# Antibody mutations against thymidylate kinase

The target is thymidylate kinase from Photobacterium, possibly a single domain of it.

Target sequence: MVLSECRQLMSQHSFVEARLVHDFLSAGWSIHFIDYEGNDVPLTDTYGIPCSFDSLKQAEDQVNQVGECPVRIDSLFRFAER

Starting antibody Fv, numbered sequentially along each chain: VH: EVQLVQSGPELKKPGASVKVSCKASGYSFTSYYINWVRQAPGQGLEWMGWINTGIGKTTYADDFKGRFVFSLDTSVSTAYLQISSLKAEDTAVYYCERESYDSNWGQGTLVTVSS VL: DIQVTQSPSSLSASVGDRVTITCITSTDVIINLNWYQQKPGKVPKLLISGASNLGPGVPSRFSGSGSGTDFTLTISSLQPEDVATYYCLQSNNDPYTFGQGTKVEIK

This is the structural model for those sequences.
Amino acid sequence: MVLSECRQLMSQHSFVEARLVHDFLSAGWSIHFIDYEGNDVPLTDTYGIPCSFDSLKQAEDQVNQVGECPVRIDSLFRFAER
Amino acid sequence: EVQLVQSGPELKKPGASVKVSCKASGYSFTSYYINWVRQAPGQGLEWMGWINTGIGKTTYADDFKGRFVFSLDTSVSTAYLQISSLKAEDTAVYYCERESYDSNWGQGTLVTVSS
Amino acid sequence: DIQVTQSPSSLSASVGDRVTITCITSTDVIINLNWYQQKPGKVPKLLISGASNLGPGVPSRFSGSGSGTDFTLTISSLQPEDVATYYCLQSNNDPYTFGQGTKVEIK
């Protein structure tokens, strides 16, 4: 979802957490919002490509700009129990 | 500047209860998980569990299920650890830690349980 | 629960030595492994997050490597202020689990 859609869902209290996920291939960090059903909602550009950040701090700051949602460092294979 | 300031040391008898506070400042309290970590005298670190500060969901390691309760007061940006039915083996320093890229720790709270 | 085994449990080295500490996990934790430093009488401090990401303000002589089950903390040139106990923590699965710690001393 693009930033504006994520902000709208955040304002509706749709997310439990935001995961900062490392991409081994790009050496960057992506943002994945998790909703109450456990669905993974990646932050993307208008073409649906996941946004990539050069550092954890940059990714964390971006989540804070979307809204108040607990941030965690995670991997692609974290178990659903949160 | 991010700070976690914990309540002062406690001296308790077996069977009593204690409530440790962890007051956060310098950031949005509901934007980060709080972990609780125990360190018995001369021993290593032991992860107790976490609390999601946005929704209040908790998880406890097996050794901490039952007598240990995490809670929040978001109006004062404070996390709490309550320990009931205190035992001598609960004597330890208890830390709160903000789970973030730069990991912020409270100063620790010594709880001493002795007859 | 994921078991985390650190080695060695203690070591003594000279200033300037390269120091290596390892953590082995019982299950694949991908890169969800942190390293912490605790100096005597002090609170723990994050050194490395996500296996290899240097924490803010951490000297560049510290580095982390590994993925899966085998992880390494390296101090490229040991300094007097590095006397501490070092812990790894896996955060891939609840409950999170610490290694037992590695005490580092100067000869």

All structures and outcomes here are computed, so every verdict rests on prediction rather than laboratory measurement.

## H:Y101R

The first variant put arginine in place of H:Tyr101, in CDR-H3 (H: and L: mark the antibody's heavy and light chains; unprefixed residues are the target's). The tyrosine lay against Leu56, Lys57 and Glu60 on a target helix, and its backbone hydrogen-bonded to Glu60.

The variant ranked lower than the start, which remained the working design. No reliable binding pose emerged. Arginine could in principle pair with Glu60, but it gives up a flat aromatic surface and brings positive charge near Lys57, either of which may have counted against it.

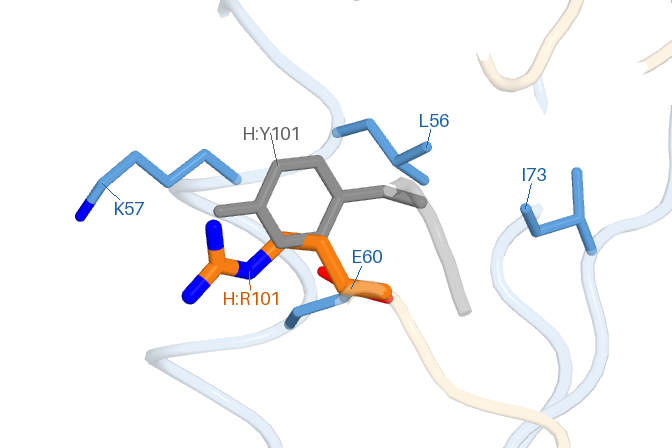
H:Y101R beside Leu56, Lys57, Glu60 and Ile73, with the old side chain gray, the new one orange and target residues blue. Dashes in these pictures mark polar contacts in a single prediction; the discussion ignores those that don't recur across predictions.

## H:N52D and L:N93F

H:Asn52, in CDR-H2, formed a hydrogen bond with the backbone of Val16, while L:Asn93, in CDR-L3, had no consistent partner on the target.

The predicted effect of replacing both was negative, and the complex could not be placed with confidence. Aspartate lacks the amide that lets asparagine donate a hydrogen bond, a possible cost beside the target backbone, but the phenylalanine could equally have been responsible.

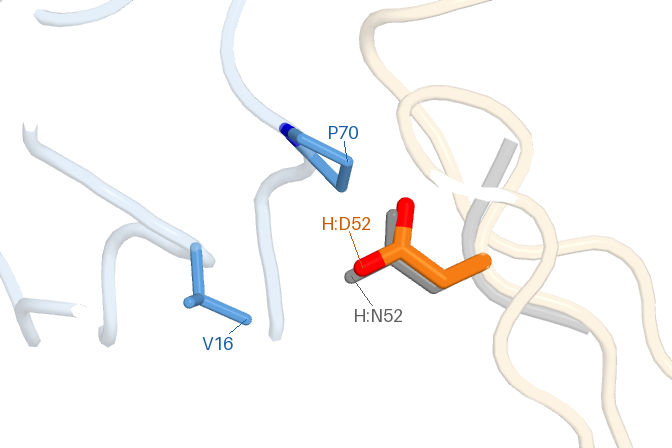
H:N52D near Val16 and Pro70, with the variant overlaid on the earlier pose.

## H:S31R and L:N92D

In CDR-H1, H:Ser31 made a backbone-to-backbone hydrogen bond with Val71, on a target strand. L:Asn92, in CDR-L3, only grazed Ser75 and Arg78.

This pair was expected to hurt, and it left the binding geometry uncertain. A long arginine might disturb so close an approach of the backbones, although its effect could not be separated from the aspartate's.

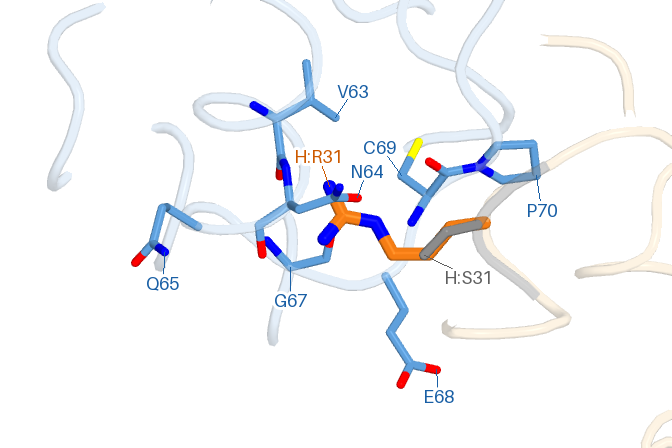
H:S31R near Asn64, Glu68 and Pro70, superimposed on the earlier pose.

## L:I31V

L:Ile31, in CDR-L1, rested against the rings of His22 and Phe24. Valine kept its branched, nonpolar character with one carbon fewer.

The result was a predicted loss, with no dependable pose. The full reach of isoleucine was probably needed to fill the space against those rings.

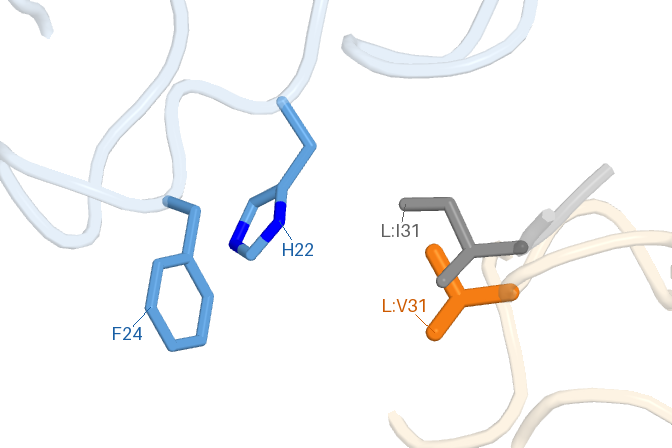
L:I31V next to His22 and Phe24.

## H:S100P

Proline replaced H:Ser100, a CDR-H3 residue in marginal contact with Glu60 and Ile73.

The variant was expected to be a weaker binder, and its placement was unresolved. Proline restricts the backbone and removes both the amide hydrogen and the serine hydroxyl, so it may have distorted the loop between H:Glu99, which formed a salt bridge with Arg72, and H:Tyr101.

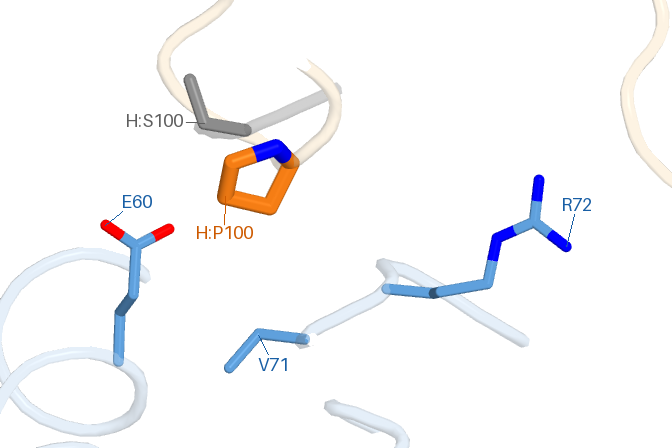
H:S100P near Glu60, Val71 and Arg72, overlaid on the earlier pose.

## H:S31R and L:N92I

Arginine again replaced H:Ser31, the backbone partner of Val71. This time the lightly engaged L:Asn92 became isoleucine.

The combination ranked lower and gave no trustworthy pose. Two losses with chemically different residues at L:92 cast suspicion on the shared arginine, though it was never tested alone.

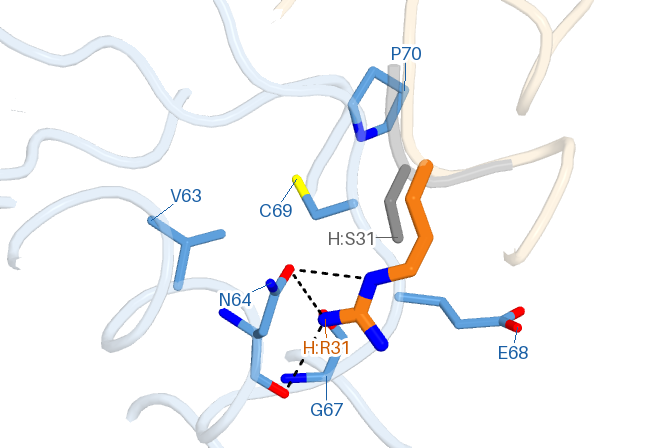
H:S31R beside Val63, Asn64, Glu68 and Pro70.

## H:I55F and L:N92L

H:Ile55, in CDR-H2, sat against Val16 and Tyr36. It became phenylalanine, while leucine replaced L:Asn92 at the fringe of Ser75 and Arg78.

Together the mutations were expected to hurt. With no well-defined complex to inspect, the cause stayed open: a rigid ring may have fitted poorly where isoleucine lay, or leucine may have been unsuitable at L:92.

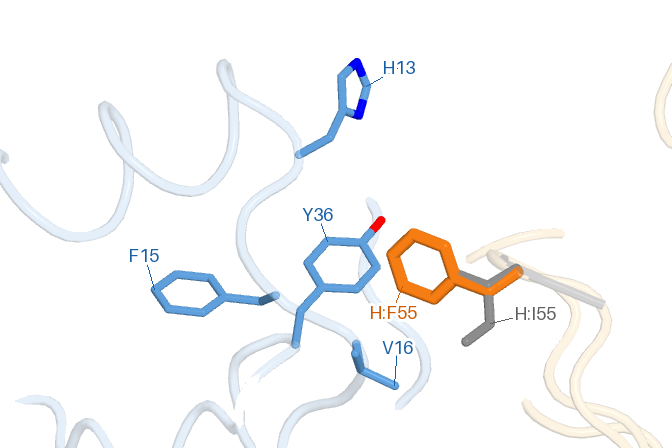
H:I55F among His13, Phe15, Val16 and Tyr36.

## H:S28D and H:Y101H

H:Ser28, in CDR-H1, touched and hydrogen-bonded to Glu68 in a target loop. It was mutated along with H:Tyr101, the residue covering Leu56, Lys57 and Glu60.

A predicted loss followed, again without a convincing pose, so the starting antibody was still the working design. Aspartate could have been repelled by Glu68, and histidine offered the helix a smaller ring. Either might explain the result.

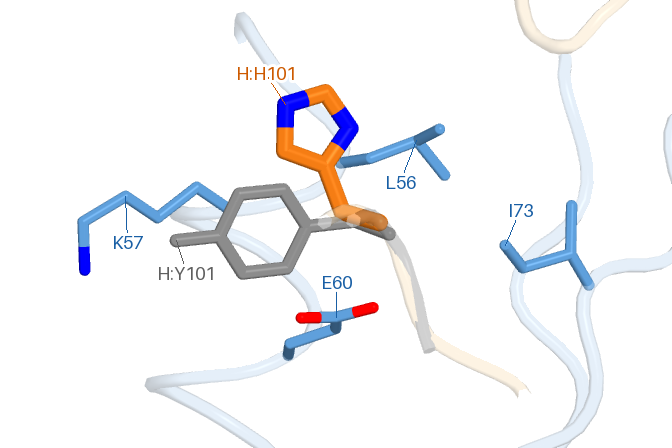
H:Y101H facing Leu56, Lys57, Glu60 and Ile73.

## H:G54L

H:Gly54, in CDR-H2, had no side chain and only brushed Pro70. This variant gave it a leucine.

The predicted gain was large, and the variant became the working design. Leucine settled against Pro70, probably filling a nonpolar space that glycine had left empty. Elsewhere, H:Ser100 gained a hydrogen bond to Glu60 and L:Asn32 one to the backbone of Ser75, while H:Lys57 lost its packing against Arg82 and L:Ile30 against Phe77.

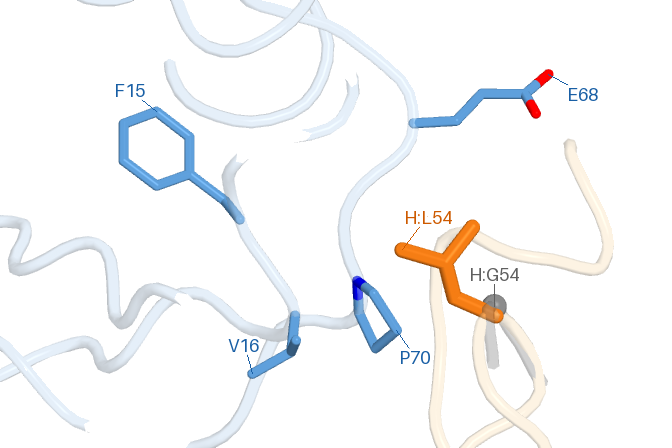
H:G54L near Phe15, Val16, Glu68 and Pro70.

## H:Y32F

H:Tyr32, in CDR-H1, leaned on Glu60 and hydrogen-bonded to Glu60 and Asn64. Phenylalanine removed only its hydroxyl.

This variant ranked lower than the working design. The ring contacted Glu60 and Val71 but made no hydrogen bonds, and a wholly nonpolar side chain may have suited this polar stretch of helix poorly. L:Ile30 regained Phe77, while L:Asn53 slipped away from Leu56.

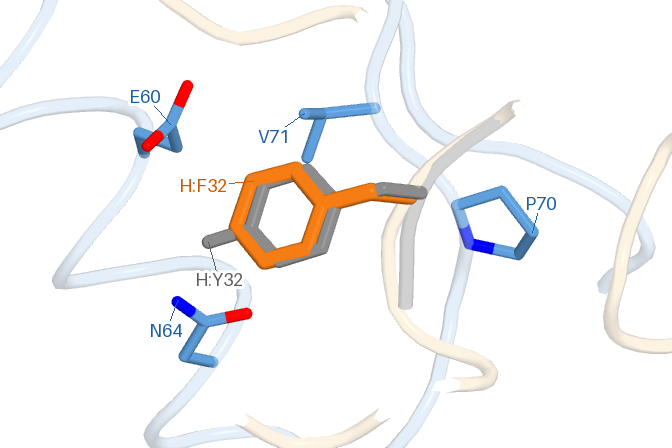
H:Y32F beside Glu60, Asn64, Pro70 and Val71.

## L:Y96F

The same removal of a hydroxyl was made at L:Tyr96, in CDR-L3, which hydrogen-bonded to Arg72.

The predicted effect was positive, and the mutation joined H:G54L in the working design. Phenylalanine made only faint contact with Arg72, and L:Asn32 lost its packing against Ser75, so the contacts did not explain the gain. With H:Glu99 available to pair with Arg72, the hydroxyl may simply have been dispensable.

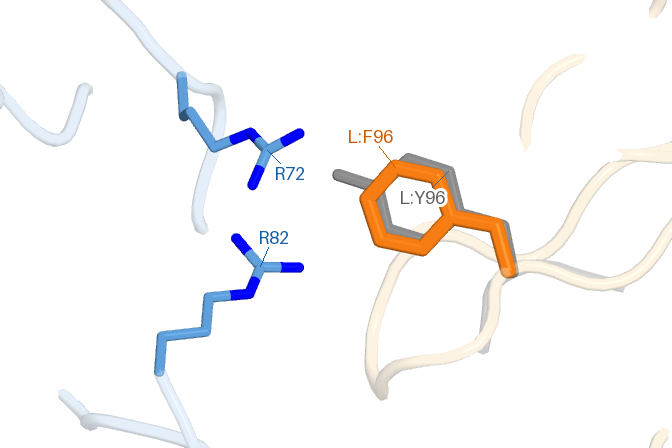
L:Y96F near Arg72 and Arg82.

## L:N32E

L:Asn32, in CDR-L1, hydrogen-bonded to Ser75 in a target loop. Glutamate made the side chain longer and negatively charged.

The mutation was expected to hurt and was not kept. Glutamate bonded to Ser75, including its backbone, but also pressed against Asp74, where repulsion between like charges probably outweighed those bonds. The link from H:Ser100 to Glu60 disappeared, as did the contact of L:Ile31 with Phe24.

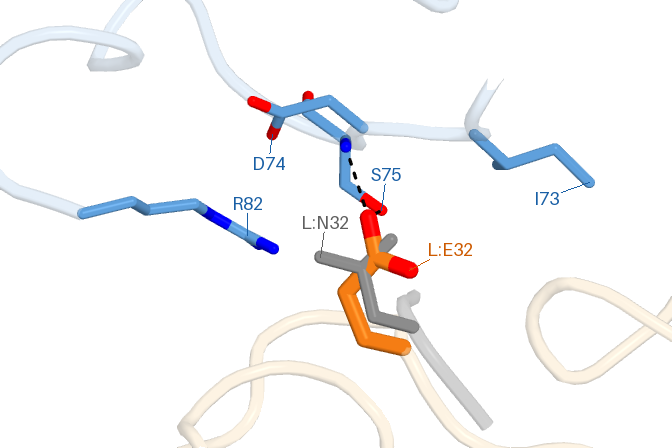
L:N32E alongside Ile73, Asp74, Ser75 and Arg82.

## H:Y32H and L:N92A

In the working design, H:Tyr32 lay against Glu60 and Val71 and hydrogen-bonded to Glu60 and Asn64. L:Asn92 only skimmed Arg78.

The double mutant was expected to be a stronger binder, and both mutations were carried forward. Histidine kept contact with Glu60 without the tyrosine's hydrogen bonds, and the backbone of L:Ala92 now bonded to Ser75. L:Asn32 recovered its packing on Ser75, while H:Ser31 lost its backbone bond to Val71. A small polar ring may have suited the helix, or alanine may have let CDR-L3 approach more closely; neither mutation was tested alone.

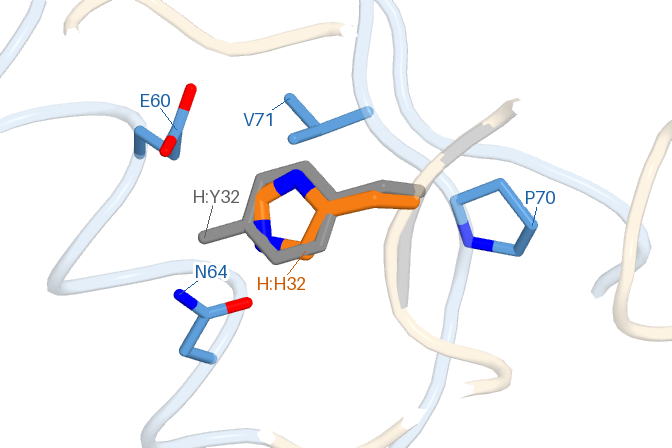
H:Y32H beside Glu60, Asn64, Pro70 and Val71.

## H:L54Y and H:Y101L

H:Leu54 was by now nestled against Val16 and Pro70. H:Tyr101 lay along Lys57 and Glu60, with its backbone bonded to Glu60.

Exchanging their residue types brought a large predicted loss and no credible pose. Tyrosine may have been too bulky at H:54, leucine may have covered the helix poorly, or both. The working design was unchanged.

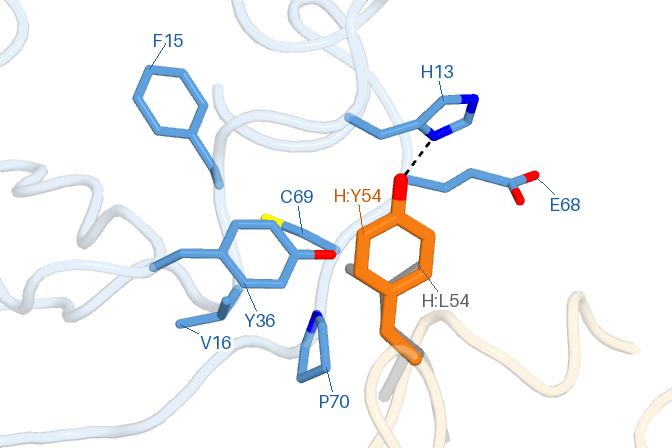
H:L54Y among Phe15, Val16, Tyr36 and Pro70.

## H:L54G and L:F96Y

This variant restored the starting residues at H:Leu54, which contacted Val16 and Pro70, and L:Phe96, which lightly touched Arg72.

It ranked far lower than the working design. Glycine scarcely reached Pro70, and H:Glu99 no longer lay snugly against Arg72. Hydrogen bonds nevertheless formed from L:Tyr96 to Arg72 and Arg78, from H:Ser31 to Val71, and from H:His32 to Glu60. They evidently did not compensate, in keeping with the earlier separate gains from leucine and phenylalanine.

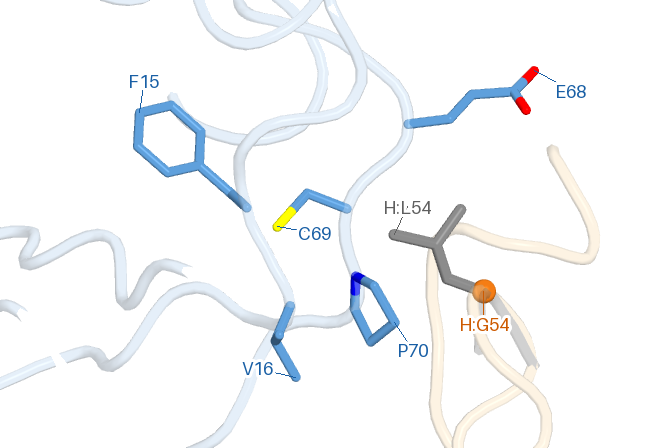
H:L54G near Phe15, Val16, Glu68 and Pro70.

## The final design

The best design combined H:Y32H, H:G54L, L:N92A and L:Y96F. It ranked far higher than the start, and its interface was predicted with confidence.

Final sequences: VH: EVQLVQSGPELKKPGASVKVSCKASGYSFTSHYINWVRQAPGQGLEWMGWINTLIGKTTYADDFKGRFVFSLDTSVSTAYLQISSLKAEDTAVYYCERESYDSNWGQGTLVTVSS VL: DIQVTQSPSSLSASVGDRVTITCITSTDVIINLNWYQQKPGKVPKLLISGASNLGPGVPSRFSGSGSGTDFTLTISSLQPEDVATYYCLQSANDPFTFGQGTKVEIK

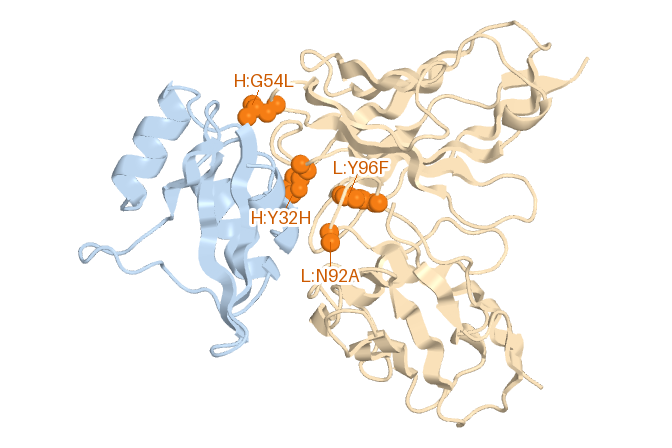
The whole final complex, with the target pale blue, the antibody pale orange and side chains that differ from the start as orange spheres.

## What the target wants from a binder

The predictions favored well-fitted nonpolar contact, most clearly leucine at H:54 against Val16 and Pro70, beside H:Ile55 on Val16 and Tyr36. They also preferred isoleucine at L:31 against His22, Phe24 and Trp29, tyrosine at H:101 along Lys57 and Glu60, and phenylalanine over tyrosine at L:96. Histidine at H:32 and alanine at L:92 were favored as a pair.

Polar partners completed the modelled interface: H:Glu99 for Arg72, H:Tyr33 for Glu17, H:Ser28 and H:Thr30 for Glu68, H:Ser100 for Glu60, and the neutral H:Asn52 and L:Asn32 for the target backbone.

The predictions disfavored negative charge beside Asp74, arginine at H:101, proline at H:100, phenylalanine at H:32 and valine at L:31. Arginine at H:31 and aspartate at H:28 or H:52 were suspect, but appeared only in double mutants. Extra hydrogen bonds alone were a poor guide to predicted binding.